# Nanobody edits against the Rickettsia toxin RelE

Target, the RelE translational repressor of a Rickettsia toxin-antitoxin system: MKEIILEKRIIKILDRYPENHQRKIKNKILALINNSVTNGSKLLVGYHDFYRCDIGEYRIIYCFNETTIYVILVGKGNDSEGYKLLKNIF

Starting nanobody (VHH): QVQLQESGGGLVQAGGSLRLSCTTSGRTSSIFILSWFRQAPGEEREFVGAILVGLGTTYYADSVKGRFTISRDNAKNTFYLQMNSLKTEDTAVYYCAALTFTSRFSPKRADYWGQGTQVTVSS

Co-folded model of the target and the binder:
């Protein structure tokens, strides 16, 4: 069973979304504890070892090892901004 | 702030059953994981089981799997530990605990703790 680590900014980003959307996003993130490659998870194009999964209009970018899931980004889909932010992080 | 209060502990014979209750209060909407831990004298606190509040998924330590069951009553802000086929090794102080959505979380972590209830299993 894995731990989940979020960067602090992700919690702040979630706080800006409607509460029902926050709940759906949080529940999707928690589901990664049981299965880190869920139905609908995809390798992120251009980046090895990073995955994307979706919930409604939102996209979650994460990576994982045997013990830990790292949530890197959460944002609305159909936006290249996530890739730019990922490059700035690494 | 989240407050938790256990009840239902007591003395029970081996092979018997007991149900513990945990009532939550305060900022209960911030809770994402509710869990039970136990601690026997001279031992480290041990994870017993958890429920992921939004998903309803339950998780149990291997030592109690198949004997213990976690359930919730949403209307009462209460969750339960049903303990069946009790063994003397189950003797401990049982704690309920809550984890809010933070920068690090898992079913085996907690931010808030109850005061504990004693369970004693006699042979």
């Amino acid at each position: 069973m894995k731990e989940i680590i979020l960067e602090k900014r992700i919690i702040k980003i979630l706080d800006r979304y409607p509460e029902n959307h926050q709940r759906k996003i949080k529940n999707k993130i928690l589901a990664l504890i049981n299965n880190s490659v869920t139905n609908g998870s995809k390798l992120l194009v251009g980046y090895h070892d990073f995955y994307r999964c979706d919930i409604g209009e939102y996209r979650i970018i994460y990576c994982f090892n045997e013990t830990t899931i790292y949530v890197i980004l959460v944002g609305k889909g159909n936006d290249s901004e996530g890739y730019k932010l990922l490059k700035n992080i690494f | 702030q989240v407050q938790l209060q256990e009840s239902g502990g007591g003395l029970v014979q081996a092979g018997g059953s007991l149900r513990l209750s945990c009532t939550t209060s305060g900022r209960t909407s911030s809770i994402f994981i509710l869990s039970w831990f136990r601690q026997a004298p001279g031992e480290e606190r041990e994870f017993v089981g958890a429920i992921l509040v939004g998903l309803g998924t339950t998780y149990y330590a291997d030592s109690v799997k198949g004997r213990f069951t976690i359930s919730r009553d949403n209307a009462k802000n209460t969750f339960y530990l049903q303990m069946n086929s009790l063994k003397t090794e189950d003797t401990a102080v049982y704690y309920c605990a809550a984890l809010t959505f933070t920068s690090r979380f898992s079913p085996k972590r907690a931010d808030y703790w109850g005061q504990g209830t004693q369970v004693t299993v006699s042979s």

The site spanned the target's N-terminal strand and its flanking residues, M1 to L6, and a helical face running from K26 to I33. The binder's CDR3 lay along the strand and reached toward the helix, which CDR1 and CDR2 also touched. Numbering is sequential along each chain and follows no antibody scheme.

All structures and binding effects here were computed, not measured, and may be mistaken. Each design was made from the working design, the best so far, and compared with it.

## R104→T

This CDR3 edit came out far behind the starting design in the prediction. Binder R104 had formed a salt bridge with target E3 and rested against target I5. Threonine is short and uncharged, so it probably could replace neither interaction, and the variant could not be placed reliably on the target.

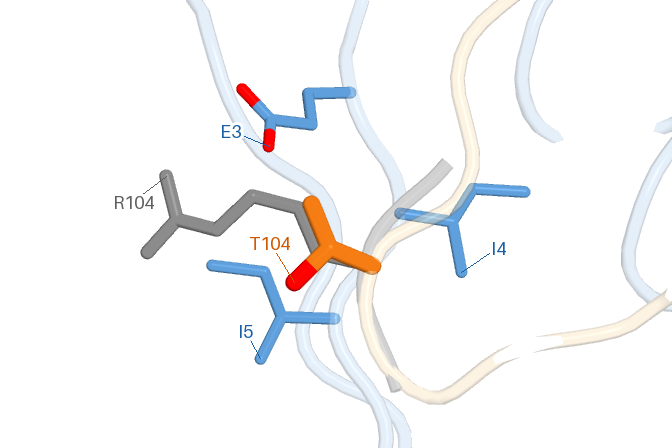
R104→T near target E3, I4 and I5, with the old side chain in gray, the new one in orange and target residues in blue. Here and below, any dashes link polar atoms that lie close in one sampled model; the text goes by what most predictions agree on, which may be fewer bonds.

## L55→F

Phenylalanine at this CDR2 position was predicted to impair binding. Binder L55 had sat against N27, L30 and A31 of the target helix. The larger, rigid ring may have fitted that surface poorly, though there was no dependable model of the complex to confirm it.

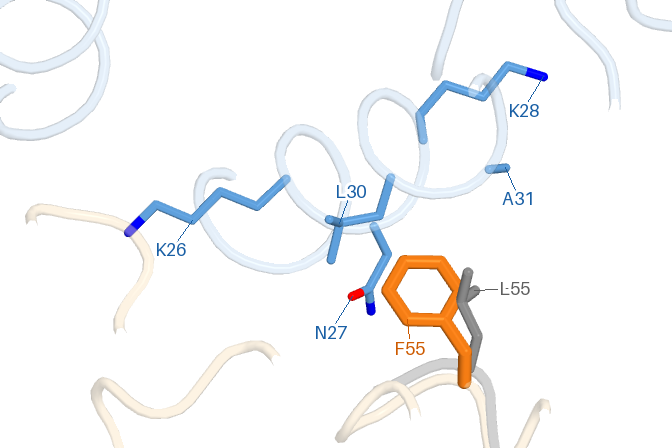
L55→F, laid onto the earlier design's pose, beside target K26, N27, K28, L30 and A31.

## L55→Q + S106→R

The pair scored below the working design. Binder L55 had touched target N27, L30 and A31, while binder S106 lay against target E3. One edit added polarity and the other bulk and charge, but the binding mode became uncertain and their effects could not be separated.

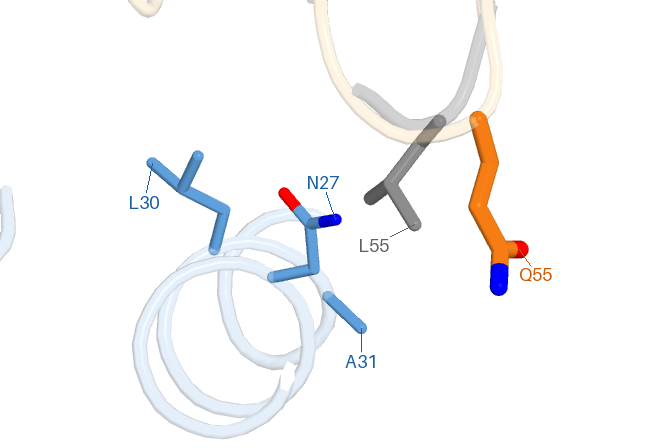
L55→Q, superimposed on the earlier design's pose, with target N27, L30 and A31.

## F32→Y + K108→T

Predicted binding improved, and both edits entered the working design. In CDR1, Y32 kept the phenylalanine's contacts with target K26 and L30 and added target R23. In CDR3, T108 only grazed target M1, where the lysine had packed. Elsewhere, binder Y59 gained target I33, while binder F105 lost its packing against target I4 and L6. A ring with a polar tip may suit the target's long, basic side chains, but neither edit could be credited alone.

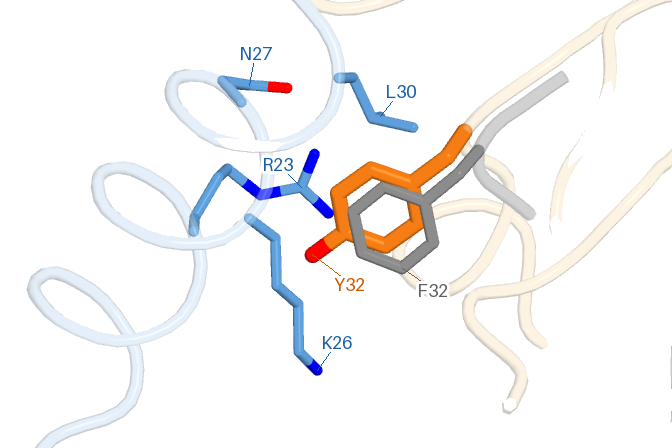
F32→Y with target R23, K26, N27 and L30.

## F101→T

Predicted binding was greatly reduced. Binder F101, in CDR3, had nestled among target L6, L14 and K26. Threonine was probably too small and polar to fill that largely hydrophobic space, and no trustworthy bound arrangement emerged.

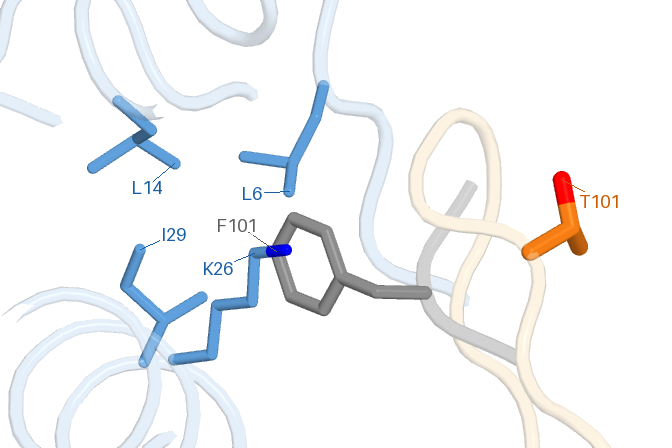
F101→T among target L6, L14, K26 and I29.

## S103→V

Valine came out ahead in the prediction and was carried forward. Binder residue 103 kept its backbone hydrogen bond to target L6 and now also packed against target L6 and K8. Binder F101 picked up target I11. The gain plausibly came from added nonpolar surface, perhaps helped by valine's preference for an extended backbone.

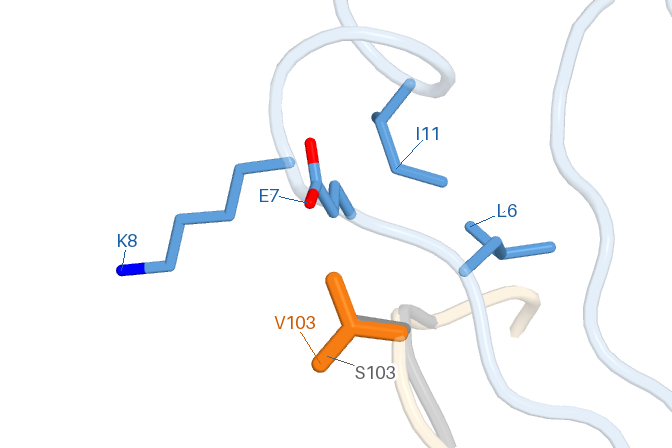
S103→V alongside target L6, E7, K8 and I11.

## Y59→N

This design scored far below the working design. Binder Y59, in CDR2, had spanned target M1 and I33, linking the N-terminus to the helix. Asparagine lacks the ring's reach and broad surface, which may explain why the nanobody no longer had a well-defined position.

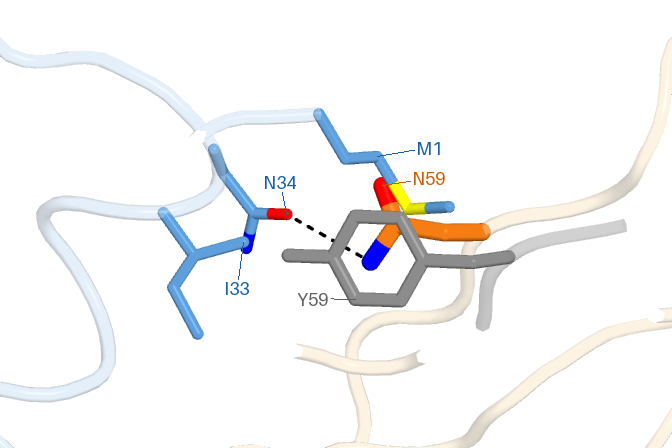
Y59→N with target M1, I33 and N34.

## T102→W

Tryptophan was predicted to impair binding severely. Binder T102 had only brushed target L6 and I11, yet its replacement left the complex poorly defined. Light contact need not mean spare room: the large indole may have crowded the target or distorted CDR3.

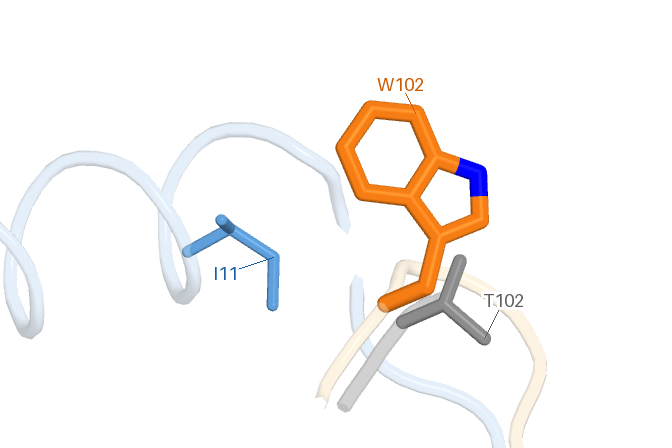
T102→W next to target I11.

## R104→L

The leucine variant fell far behind in the prediction. Binder R104 had both lain against target E3 and formed a salt bridge with it, whereas the variant had no reliable placement. A hydrophobic side chain apparently could not stand in for a positive one beside this glutamate.

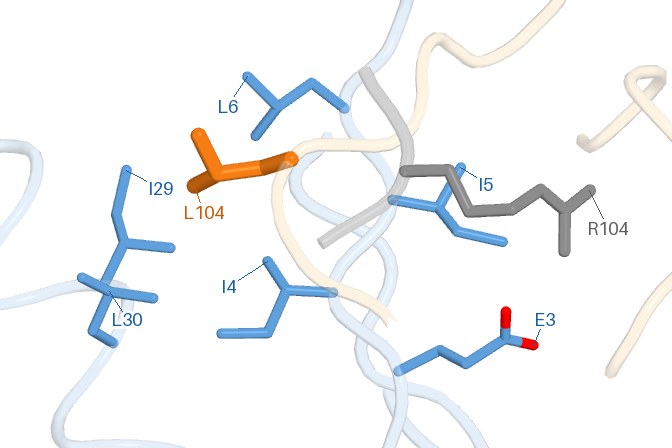
R104→L with target E3, I4, I5, L6, I29 and L30.

## F101→E

Glutamate sharply reduced predicted binding. The ring of binder F101 had contacted target L6, I11, K26 and I29, and without it the model settled on no convincing complex. Burying a carboxylate among these mostly nonpolar groups was probably costly, even with a lysine nearby.

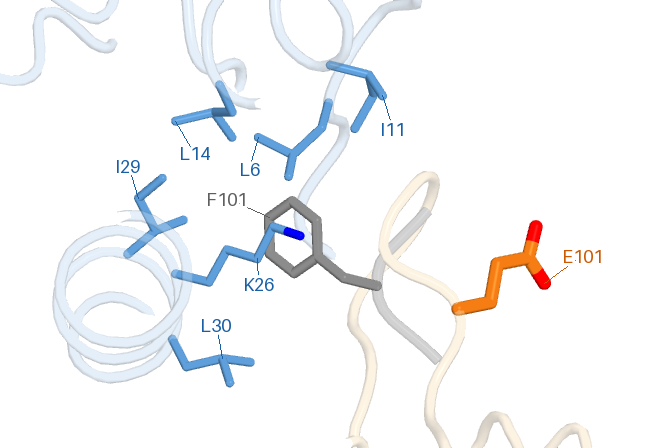
F101→E among target L6, I11, L14, K26, I29 and L30.

## S30→E + S106→D

Together these edits scored far below the working design. Binder residue 30, in CDR1, made no consistent target contact before or after, whereas binder D106 put a negative charge close to target E3. Binder L55 lost target N27 and L30, and binder V103 lost its packing with target L6, although binder F105 gained target I33. Charge repulsion was the likeliest cause, but the pair did not isolate it.

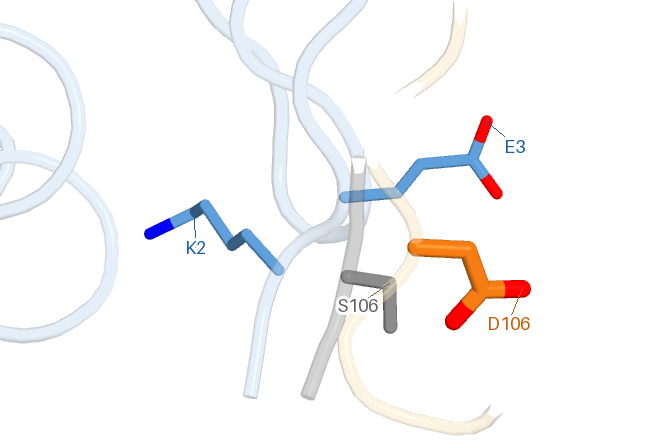
S106→D near target K2 and E3.

## F105→L

This edit came out far ahead in the prediction and joined the working design. Binder F105 had made a backbone hydrogen bond to target I4 and touched target L30. Leucine kept both and added packing against target I4 and L6, contacts the phenylalanine had made in the starting design and later lost. The smaller, branched side chain seemed to fit better between strand and helix.

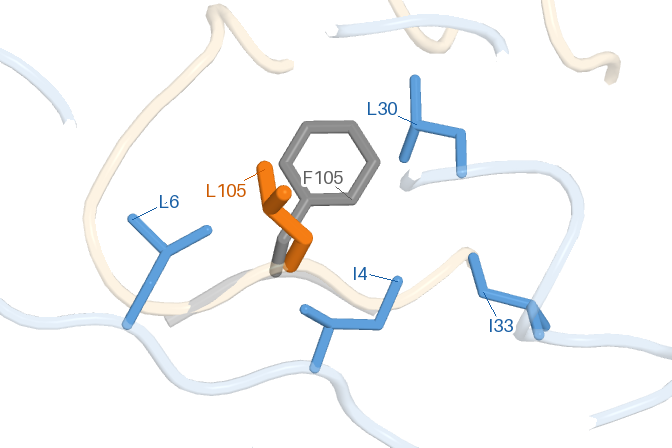
F105→L with target I4, L6, L30 and I33.

## V103→T + T108→R

Predicted binding was essentially unchanged, and neither edit was kept. Binder T103, similar in shape to valine, retained the backbone bond to target L6 and the packing with target L6 and K8. Binder R108 lay against target M1, which threonine had scarcely reached. Binder F101 gained target L14, while binder R104 lost its packing with target E3. These shifts may have been minor or may have offset each other.

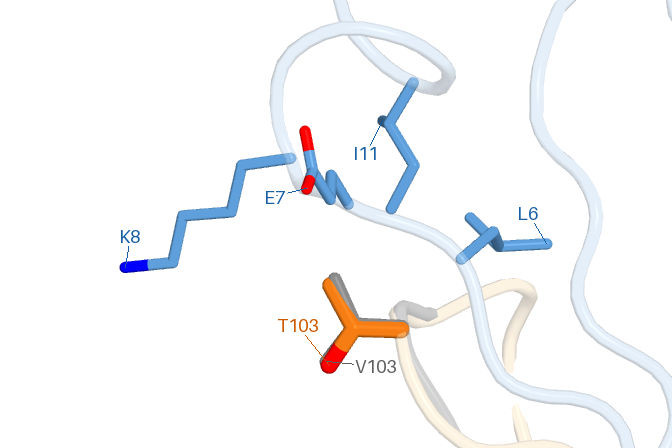
V103→T alongside target L6, E7, K8 and I11.

## R104→K

Lysine scored about level with arginine, which stayed in the working design. Binder K104 only skimmed target E3, I4 and I5, without the arginine's salt bridge. Set beside the threonine and leucine results, this suggested that positive charge near target E3 mattered more than an exact pairing, although those edits were made in earlier backgrounds.

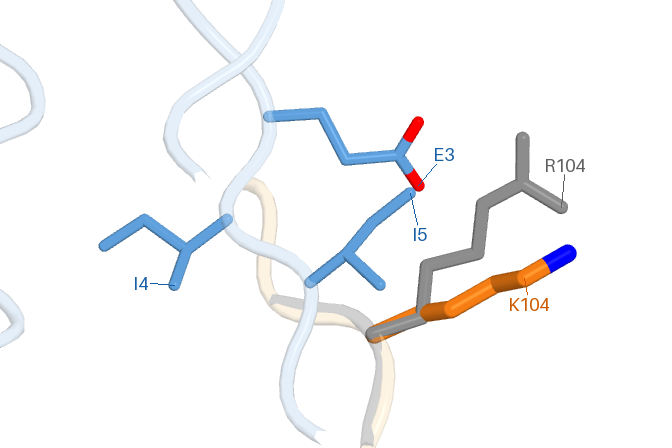
R104→K near target E3, I4 and I5.

## L55→Q

On its own, this edit left predicted binding about the same and was not carried forward. Binder Q55 kept target A31 but gave up target N27 and L30, and binder Y59 lost its packing with target N34. New contacts may have compensated: binder Y32, T57 and F101 reached target N27, N34 and L14, respectively. The result cast suspicion on S106→R in the earlier pair, though the working design had changed since then.

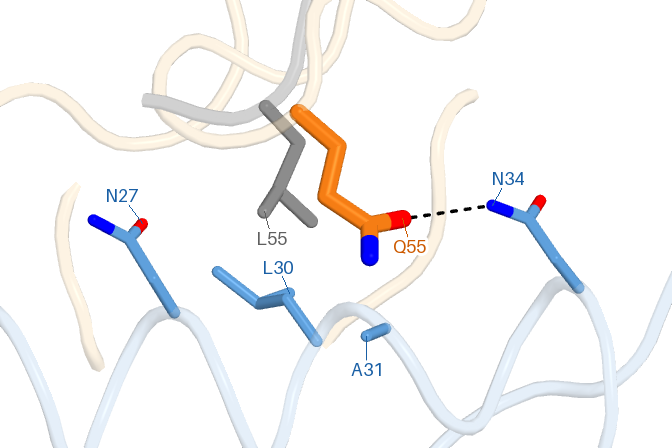
L55→Q with target N27, L30, A31 and N34.

## S106→E

This edit was predicted to impair binding heavily. Like the serine, binder E106 touched target E3, but it brought two negative charges together. Binder L55, R104 and P107 lost packing with target N27, E3 and I33, respectively. As a single edit, it strengthened the inference that an acidic residue here is repelled.

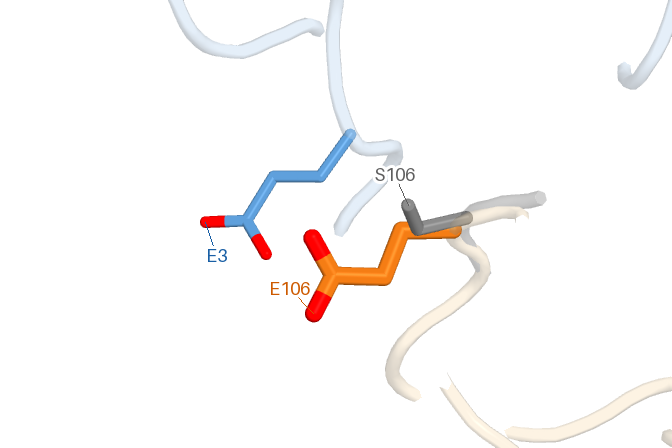
S106→E beside target E3.

## The final design

The best design overall carried F32→Y + S103→V + F105→L + K108→T. It scored far above the start, and its interface was modelled with confidence.

Final sequence: QVQLQESGGGLVQAGGSLRLSCTTSGRTSSIYILSWFRQAPGEEREFVGAILVGLGTTYYADSVKGRFTISRDNAKNTFYLQMNSLKTEDTAVYYCAALTFTVRLSPTRADYWGQGTQVTVSS

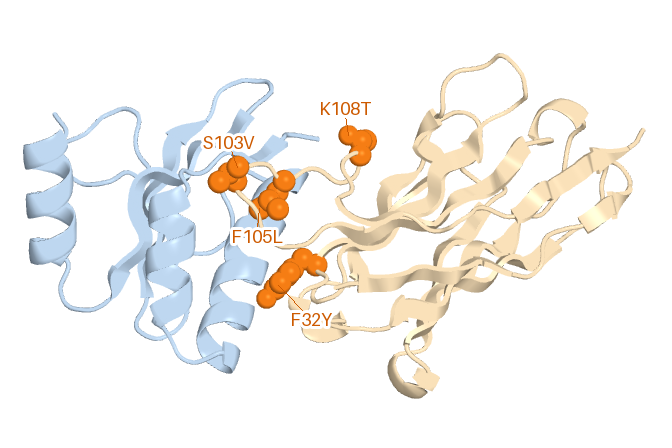
The whole final complex, with the target in pale blue, the binder in pale orange and the side chains that differ from the start as orange spheres.

## What this target wants from a binder

The predictions favored a CDR3 that pairs its backbone with target I4 and L6 and fills the hydrophobic space between strand and helix. On the binder, that meant phenylalanine at 101, leucine in preference to phenylalanine at 105, and a β-branched residue at 103: valine, or possibly threonine. Near target E3, they favored arginine or lysine at binder 104 and a small, neutral serine at 106.

Along the helix, the favored binder had tyrosine at 59, touching target M1 and I33 and hydrogen-bonding to target N34. It also had tyrosine at 32, although that edit was assessed only together with K108→T. Binder position 55 accepted leucine or glutamine.

The predictions argued against an acidic residue at binder 106, loss of the positive charge at 104, small or polar replacements for the rings at 59 and 101, and bulky aromatics at 55 and 102.